# Designing a minibinder against a cyanobacterial cytochrome P450

The target is a cytochrome P450 from Cyanobacteriota, possibly just one domain of it.

Target sequence: MFQDPTQGAIAPTHSPAPLPEHNYEYGRHMLFGTLSFVQITIKLLHKLNYAEPNDWSRPLPTGQPNEVMAILTKKVRID

Starting binder: SSSIVVVLMPYDTSVLRERLKGYPDEDVALFIKYLDVAADHDSDEDRAERLFQELRQRVDVSGLFEVIKSFSSVFLSLLS

The predicted pose of the binder on its target:
Amino acid sequence: MFQDPTQGAIAPTHSPAPLPEHNYEYGRHMLFGTLSFVQITIKLLHKLNYAEPNDWSRPLPTGQPNEVMAILTKKVRID
Amino acid sequence: SSSIVVVLMPYDTSVLRERLKGYPDEDVALFIKYLDVAADHDSDEDRAERLFQELRQRVDVSGLFEVIKSFSSVFLSLLS
């Protein structure tokens, strides 16, 4: 019987049998707005236990004045 | 202004790539790489910035992000 070390550190997407209780997929979340509104929204999502503030990217430019974007990839329950 | 746009889209990029078919393939690939690096906590901050600057020299970046915001037209009403 041959075994290899574990590969695919981030997203091992192949499982022989799905768990019957819940299905998850990675979702890309983006917030666009002024810096203040993006920061307020991140704090709100933390209060709702949706995402930790440190899981979001730093504010990033969008090419629009007075607009930033924050991005987060996390598992989302789809069932 | 006092608005926010919230987008949730699949990690799989096939729909995004279809919506970006009006752009050259290499610019779309660069944009998607930028989003991946920007979301990756293991990547250094300067890498995302360098990719963004390369991207803005090639395309209208605000136009690319307007396509992304079109995913959110259904979800915006739930948050504002």

Every structure and binding outcome here is a computed prediction, and none is an experimental measurement.

## Candidate 1: V7D/I68Y

With V7D/I68Y, the binder is predicted to bind far worse than the starting design, our first reference. Binder V7, on the first strand, makes a backbone hydrogen bond to target M30 and leans against F32. Aspartate bonds to target H29 instead, and binder V5 loses its backbone bond to F32. Y68, in helix 4, keeps target M30 but gives up F32. A charge beside this greasy patch probably disturbs the strand pairing, though the tyrosine may share the blame.

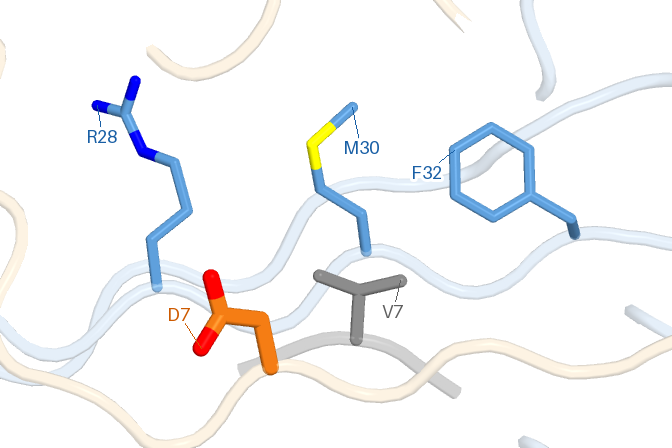
V7D beside target R28, M30 and F32, with the old side chain in gray, the new one in orange and target residues in blue. In every panel, a dashed line is a polar contact in that particular model; the text counts only contacts that most of the models share.

## Candidate 2: M9H/L35K

The M9H/L35K variant shows greatly reduced predicted binding. In the reference, binder M9 pairs its backbone with target R28 and lies against R28 and M30, while binder L35, in helix 2, covers target I71. The variant cannot be placed reliably, so there are no new contacts to read. Putting polar side chains at these hydrophobic contacts is a plausible cause.

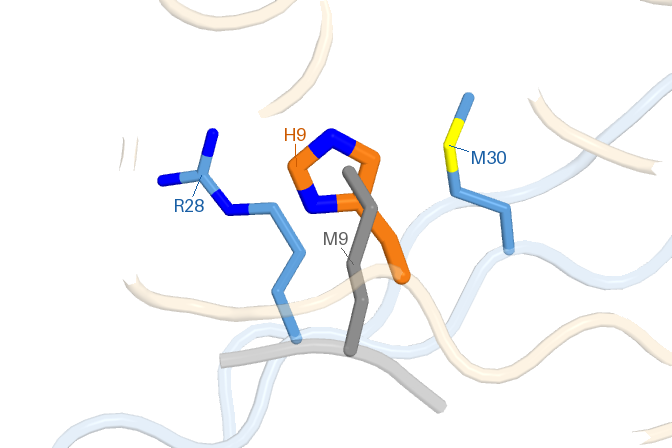
M9H with target R28 and M30.

## Candidate 3: Y11F/E45Q

Y11F/E45Q binds more weakly than the reference in the prediction. In the loop after the binder's first strand, F11 reproduces the tyrosine's backbone bond to target Y26 and its contacts with Y26, R28 and T73. In helix 3, however, E45 has a salt bridge to target R58, which neutral glutamine only grazes. That loss is the likelier explanation, although neither substitution is tested alone.

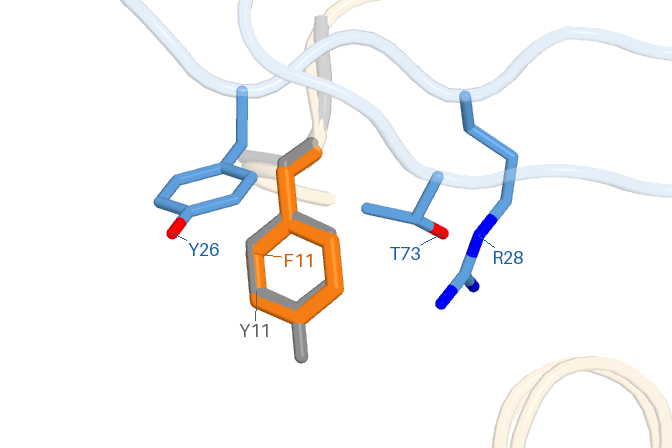
Y11F among target Y26, R28 and T73.

## Candidate 4: L35F/D36W

On making L35F/D36W, modelled binding drops sharply. Binder F35 reaches beyond target I71 to R28 and M30, but tryptophan cannot replace the salt bridge from binder D36 to R28 and hardly meets that arginine. The bridge from binder E45 to target R58 also disappears. Extra aromatic bulk in helix 2 seems a poor exchange for charge pairing.

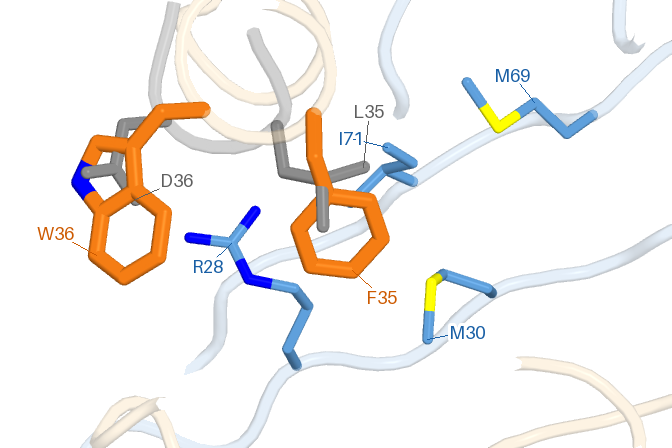
L35F/D36W facing target R28, M30, M69 and I71.

## Candidate 5: Y11W/E45W

For Y11W/E45W, the predicted outcome is a large loss of affinity. Binder W11 keeps the backbone bond to target Y26 and the same neighbours as tyrosine. Binder W45 still rests against target R58, but without a salt bridge. That missing charge pair echoes candidate 3, though the contacts do not explain why this loss is larger.

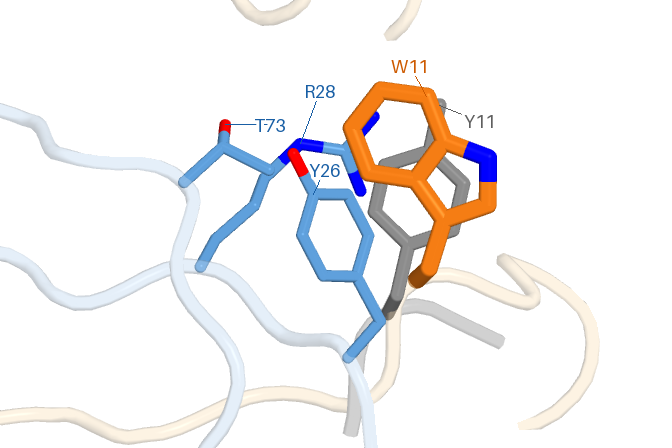
Y11W with target Y26, R28 and T73.

## Candidate 6: V7L

Predicted engagement of the target weakens with V7L. Leucine loses the valine's backbone bond to target M30 and its contact with F32, and only skims R28, H29 and M30. Binder S2 and I4 also come away from the target helix around F37. Since this substitution stands alone, hydrophobicity is evidently not enough here. Valine's compact, beta-branched shape probably suits the paired strand better.

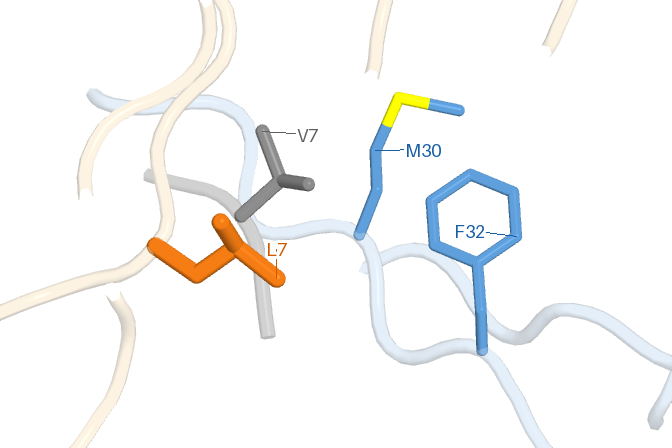
V7L next to target M30 and F32.

## Candidate 7: V5M/A38E

If V5M/A38E is introduced, the binder is expected to bind much worse. Binder M5 retains the backbone bond to target F32 but loses the valine's side-chain contact with it. In helix 2, where A38 only brushes the target, glutamate gains a salt bridge to target R58 and contact with L60. A new charge pair is thus no guarantee: the cost may lie in poorer strand packing, crowding at position 38, or both.

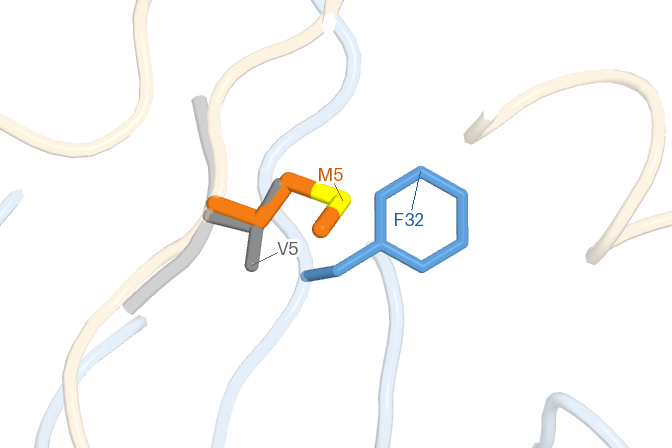
V5M beside target F32.

## Candidate 8: L8D/A39Q

The L8D/A39Q variant shows reduced binding in the model. Binder L8 lies across target G27, H29 and V76, whereas aspartate keeps only H29, to which it hydrogen bonds. Binder Q39 trades the alanine's contact with target I71 for a hydrogen bond to T73. Polar groups must shed water to form such bonds, so these may not repay the lost hydrophobic contact.

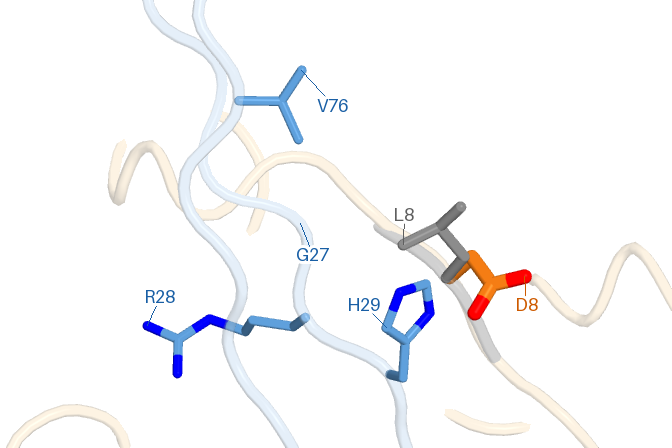
L8D with target G27, R28, H29 and V76.

## Candidate 9: T13D

T13D is predicted to bind more strongly than the reference, and takes its place. Binder T13, in helix 1, has no lasting contact with the target, but aspartate forms a salt bridge to target R28. Binder L16 now meets R28 as M9's side chain leaves it, and Y11 gains target G27. The gain belongs to this substitution, probably because it adds a complementary charge at a previously idle position.

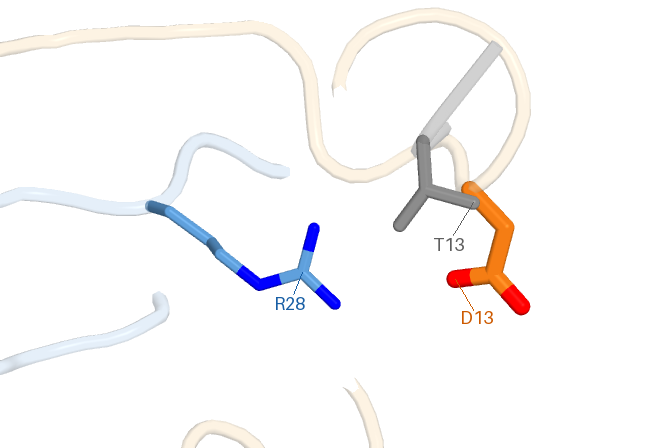
T13D and target R28.

## Candidate 10: A38G/V74D

With A38G/V74D added, computed binding rises, and this becomes the reference, carrying T13D along. Binder G38, like the alanine, only brushes the target near S57 and L60, and neither residue at loop position 74 makes a stable contact. Elsewhere, binder I4 gains target L31 and F32 and binder L8 gains V76, while V6 loses L31 and V7 loses F32. The effect looks indirect, and these contacts cannot assign it to either substitution.

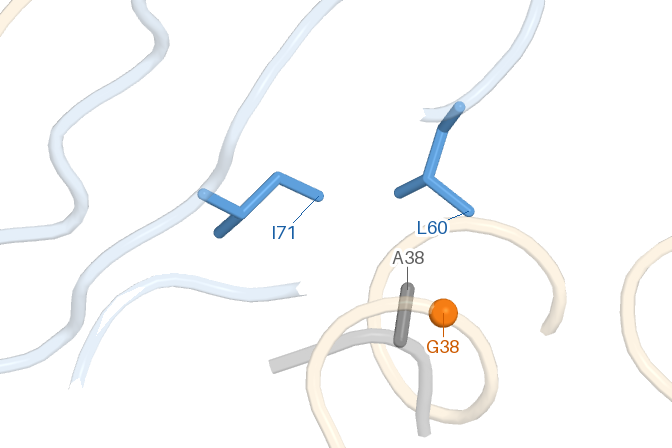
A38G near target L60 and I71.

## Candidate 11: S3Y/E66S

The prediction for S3Y/E66S is essentially no change in affinity, so the reference stays. Near the binder's N-terminus, Y3 reaches target G33 and hydrogen bonds to E67, where serine made only glancing contact. S66 removes a binder glutamate lying close to the like-charged target E67. Both changes look helpful, but binder I4 loses target F32, which may offset them.

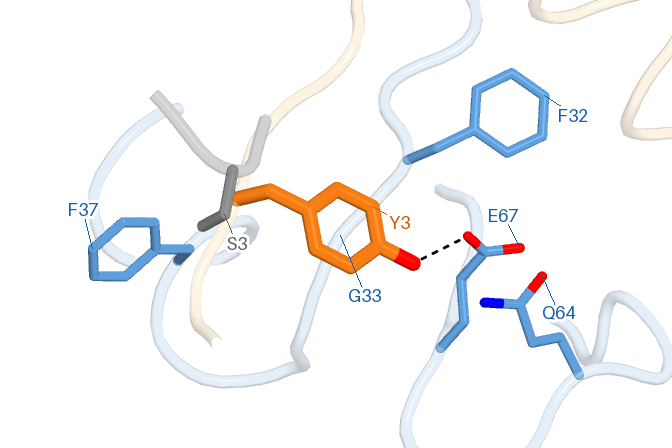
S3Y with target F32, G33, F37, Q64 and E67.

## Candidate 12: M9Q/K69V

Modelled engagement falls steeply with M9Q/K69V. Binder Q9 loses the methionine's backbone bond to target R28 and its contact with M30, touching V76 instead. In helix 4, V69 still meets target F32 but cannot make the lysine's salt bridge to E67. Binder I4 and V5 lose side-chain contact with F32 too. As in candidate 2, a polar residue at position 9 accompanies a large loss, although neither case isolates it.

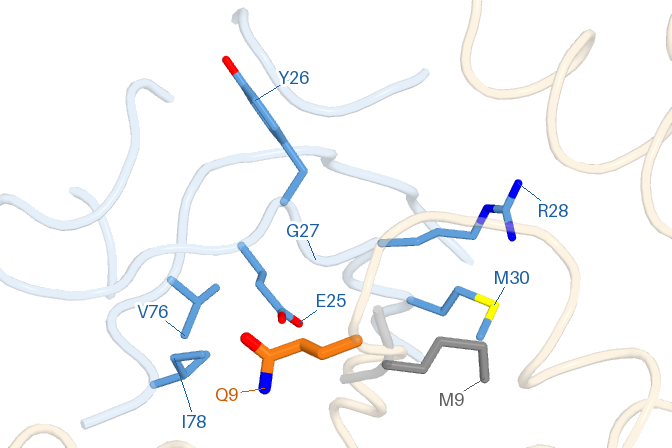
M9Q with target E25, Y26, G27, R28, M30, V76 and I78.

## Candidate 13: I4F/F52R

With I4F/F52R, the binder is expected to bind far worse. Binder I4 nestles among target L31, F32, F37 and V38, of which phenylalanine keeps only L31 while adding T41. Binder F52, in helix 3, covers the target loop from P61 to G63, but arginine shifts to L60. Both hydrophobic contacts are rearranged, suggesting that the ring fits poorly at the first site, the charge at the second, or both.

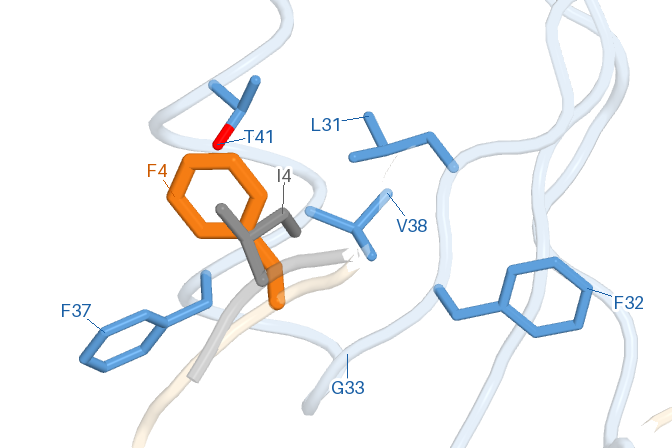
I4F with target L31, F32, G33, F37, V38 and T41.

## Candidate 14: V7I/Y34V

The V7I/Y34V variant shows weaker predicted binding. Binder I7, beta-branched like valine, preserves the backbone bond to target M30 and adds contact with F32. Binder Y34 lies against target P61 and hydrogen bonds to its backbone, and the short valine does neither. Nearby, binder L35 and A39 lose target M69 and I71, respectively. This points toward Y34V and a loosened helix 2, without clearing V7I.

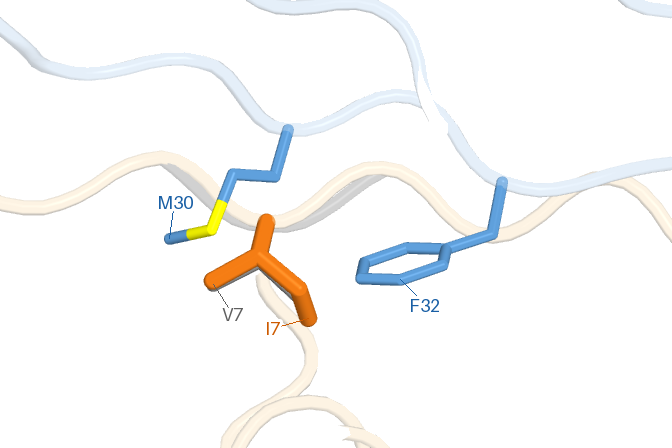
V7I beside target M30 and F32.

## Candidate 15: Y11K/E45P

Y11K/E45P is computed to bind about as strongly as the reference, which is retained. Binder K11 keeps the backbone bond to target Y26, still touches Y26 and T73, and adds a backbone hydrogen bond to R28. An aromatic ring therefore seems dispensable here. Binder P45 rests against target R58 much as glutamate does. In this reference E45 already lacks its salt bridge, which may explain why replacing it is tolerated, unlike in candidates 3 and 5.

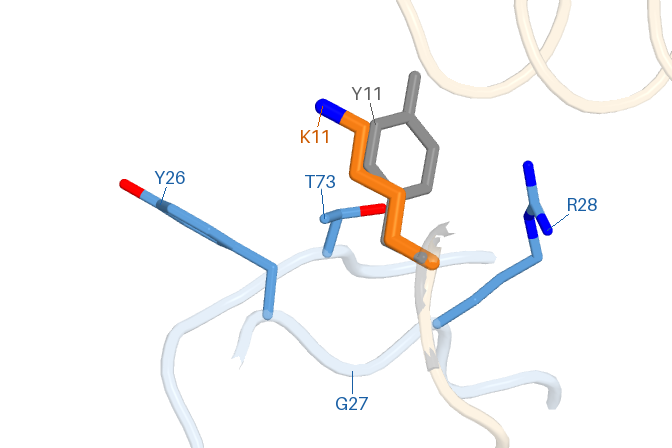
Y11K with target Y26, G27, R28 and T73.

## Candidate 16: E49Q

On making E49Q, predicted binding holds roughly steady, and the substitution is not kept. Glutamate and glutamine at this position in binder helix 3 both only graze target P61, so the charge appears to contribute little. Contacts shuffle elsewhere, with binder V6 replacing I4 against target L31, to no evident net effect.

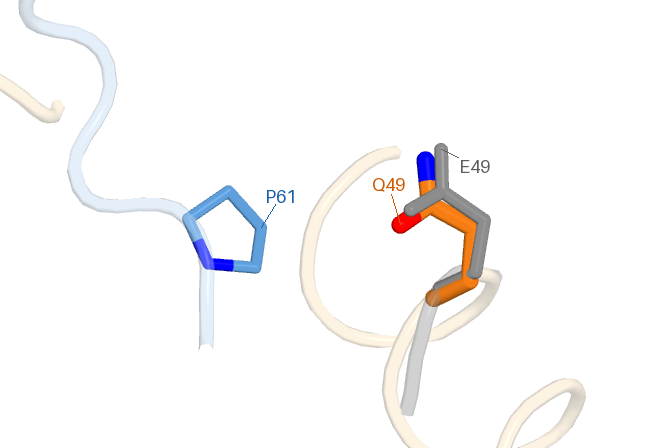
E49Q near target P61.

## Candidate 17: S62D

For S62D, the predicted outcome is little change in affinity, leaving the reference in place. Binder S62, in helix 4, sits against target G63 and Q64, while aspartate touches that loop only lightly. The serine's contact seems to be a minor one, or is balanced by binder I68 gaining target F32.

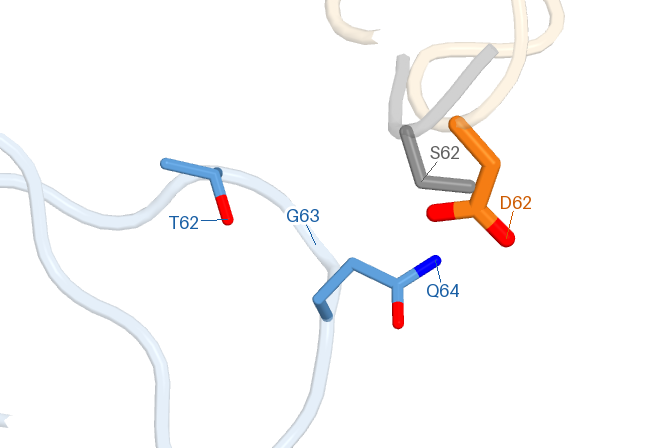
S62D beside target T62, G63 and Q64.

## Candidate 18: E49D

Engagement of the target is predicted to remain about the same with E49D, and the reference stands. The shorter binder side chain gives up even the faint contact with target P61. Together with E49Q, this suggests that position 49 is peripheral.

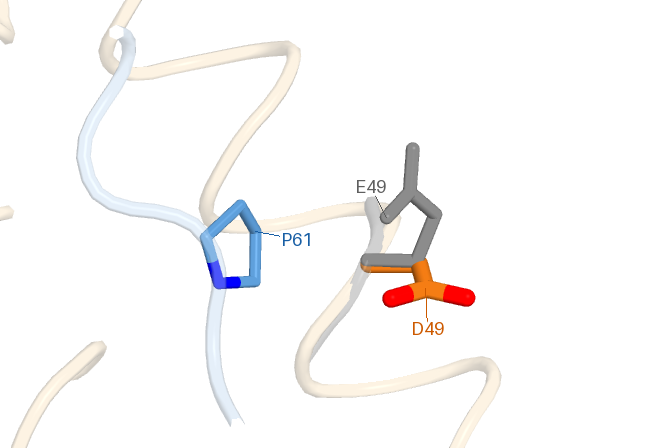
E49D near target P61.

## The final design

The best design is candidate 10, which carries T13D/A38G/V74D. It is predicted to bind far better than the starting design, with a confidently modelled interface.

Final binder: SSSIVVVLMPYDDSVLRERLKGYPDEDVALFIKYLDVGADHDSDEDRAERLFQELRQRVDVSGLFEVIKSFSSDFLSLLS

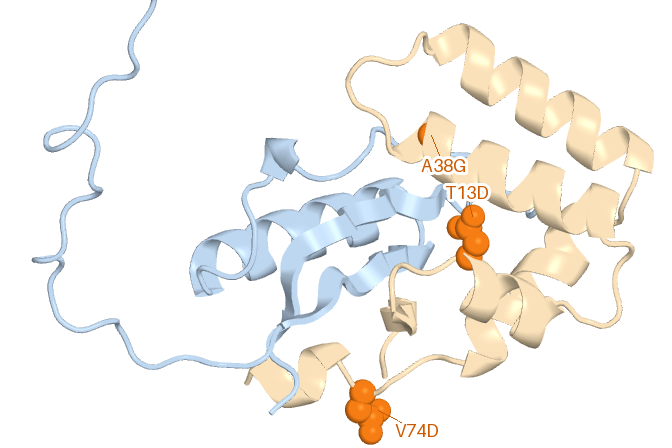
The final complex, with the target in pale blue, the binder in pale orange and side chains that differ from the start as orange spheres.

## What this target wants from a binder

The predictions favor a binder that pairs its backbone with the target strand from Y26 to F32, through binder positions 5, 7, 9 and 11. Along that edge they favor well-fitted aliphatic side chains: isoleucine at 4, valine at 5 and 7, leucine at 8 and methionine at 9. Only position 7 is tested by a lone substitution, so the other preferences are less certain.

Around the strand, the models favor acids at binder positions 13 and 36 facing target R28, although the D13 bridge comes and goes and is not a stable contact in the final model. They also favor keeping binder K69 opposite target E67, Y34 and F52 against the target's P61 loop, and L35 and A39 over target I71. Binder F65 covers target F32 and M69, and the final model brings binder F75, L76 and L79 against the target surface around T41, L45 and L48, but no candidate tests these positions.

The predictions argue against polar residues at binder positions 7 to 9, leucine at 7, bulky replacements for established charge pairs, and trading hydrophobic contact for isolated hydrogen bonds. Binder positions 3, 49, 62 and 66 look comparatively tolerant, as do 11 and 45 in the final background.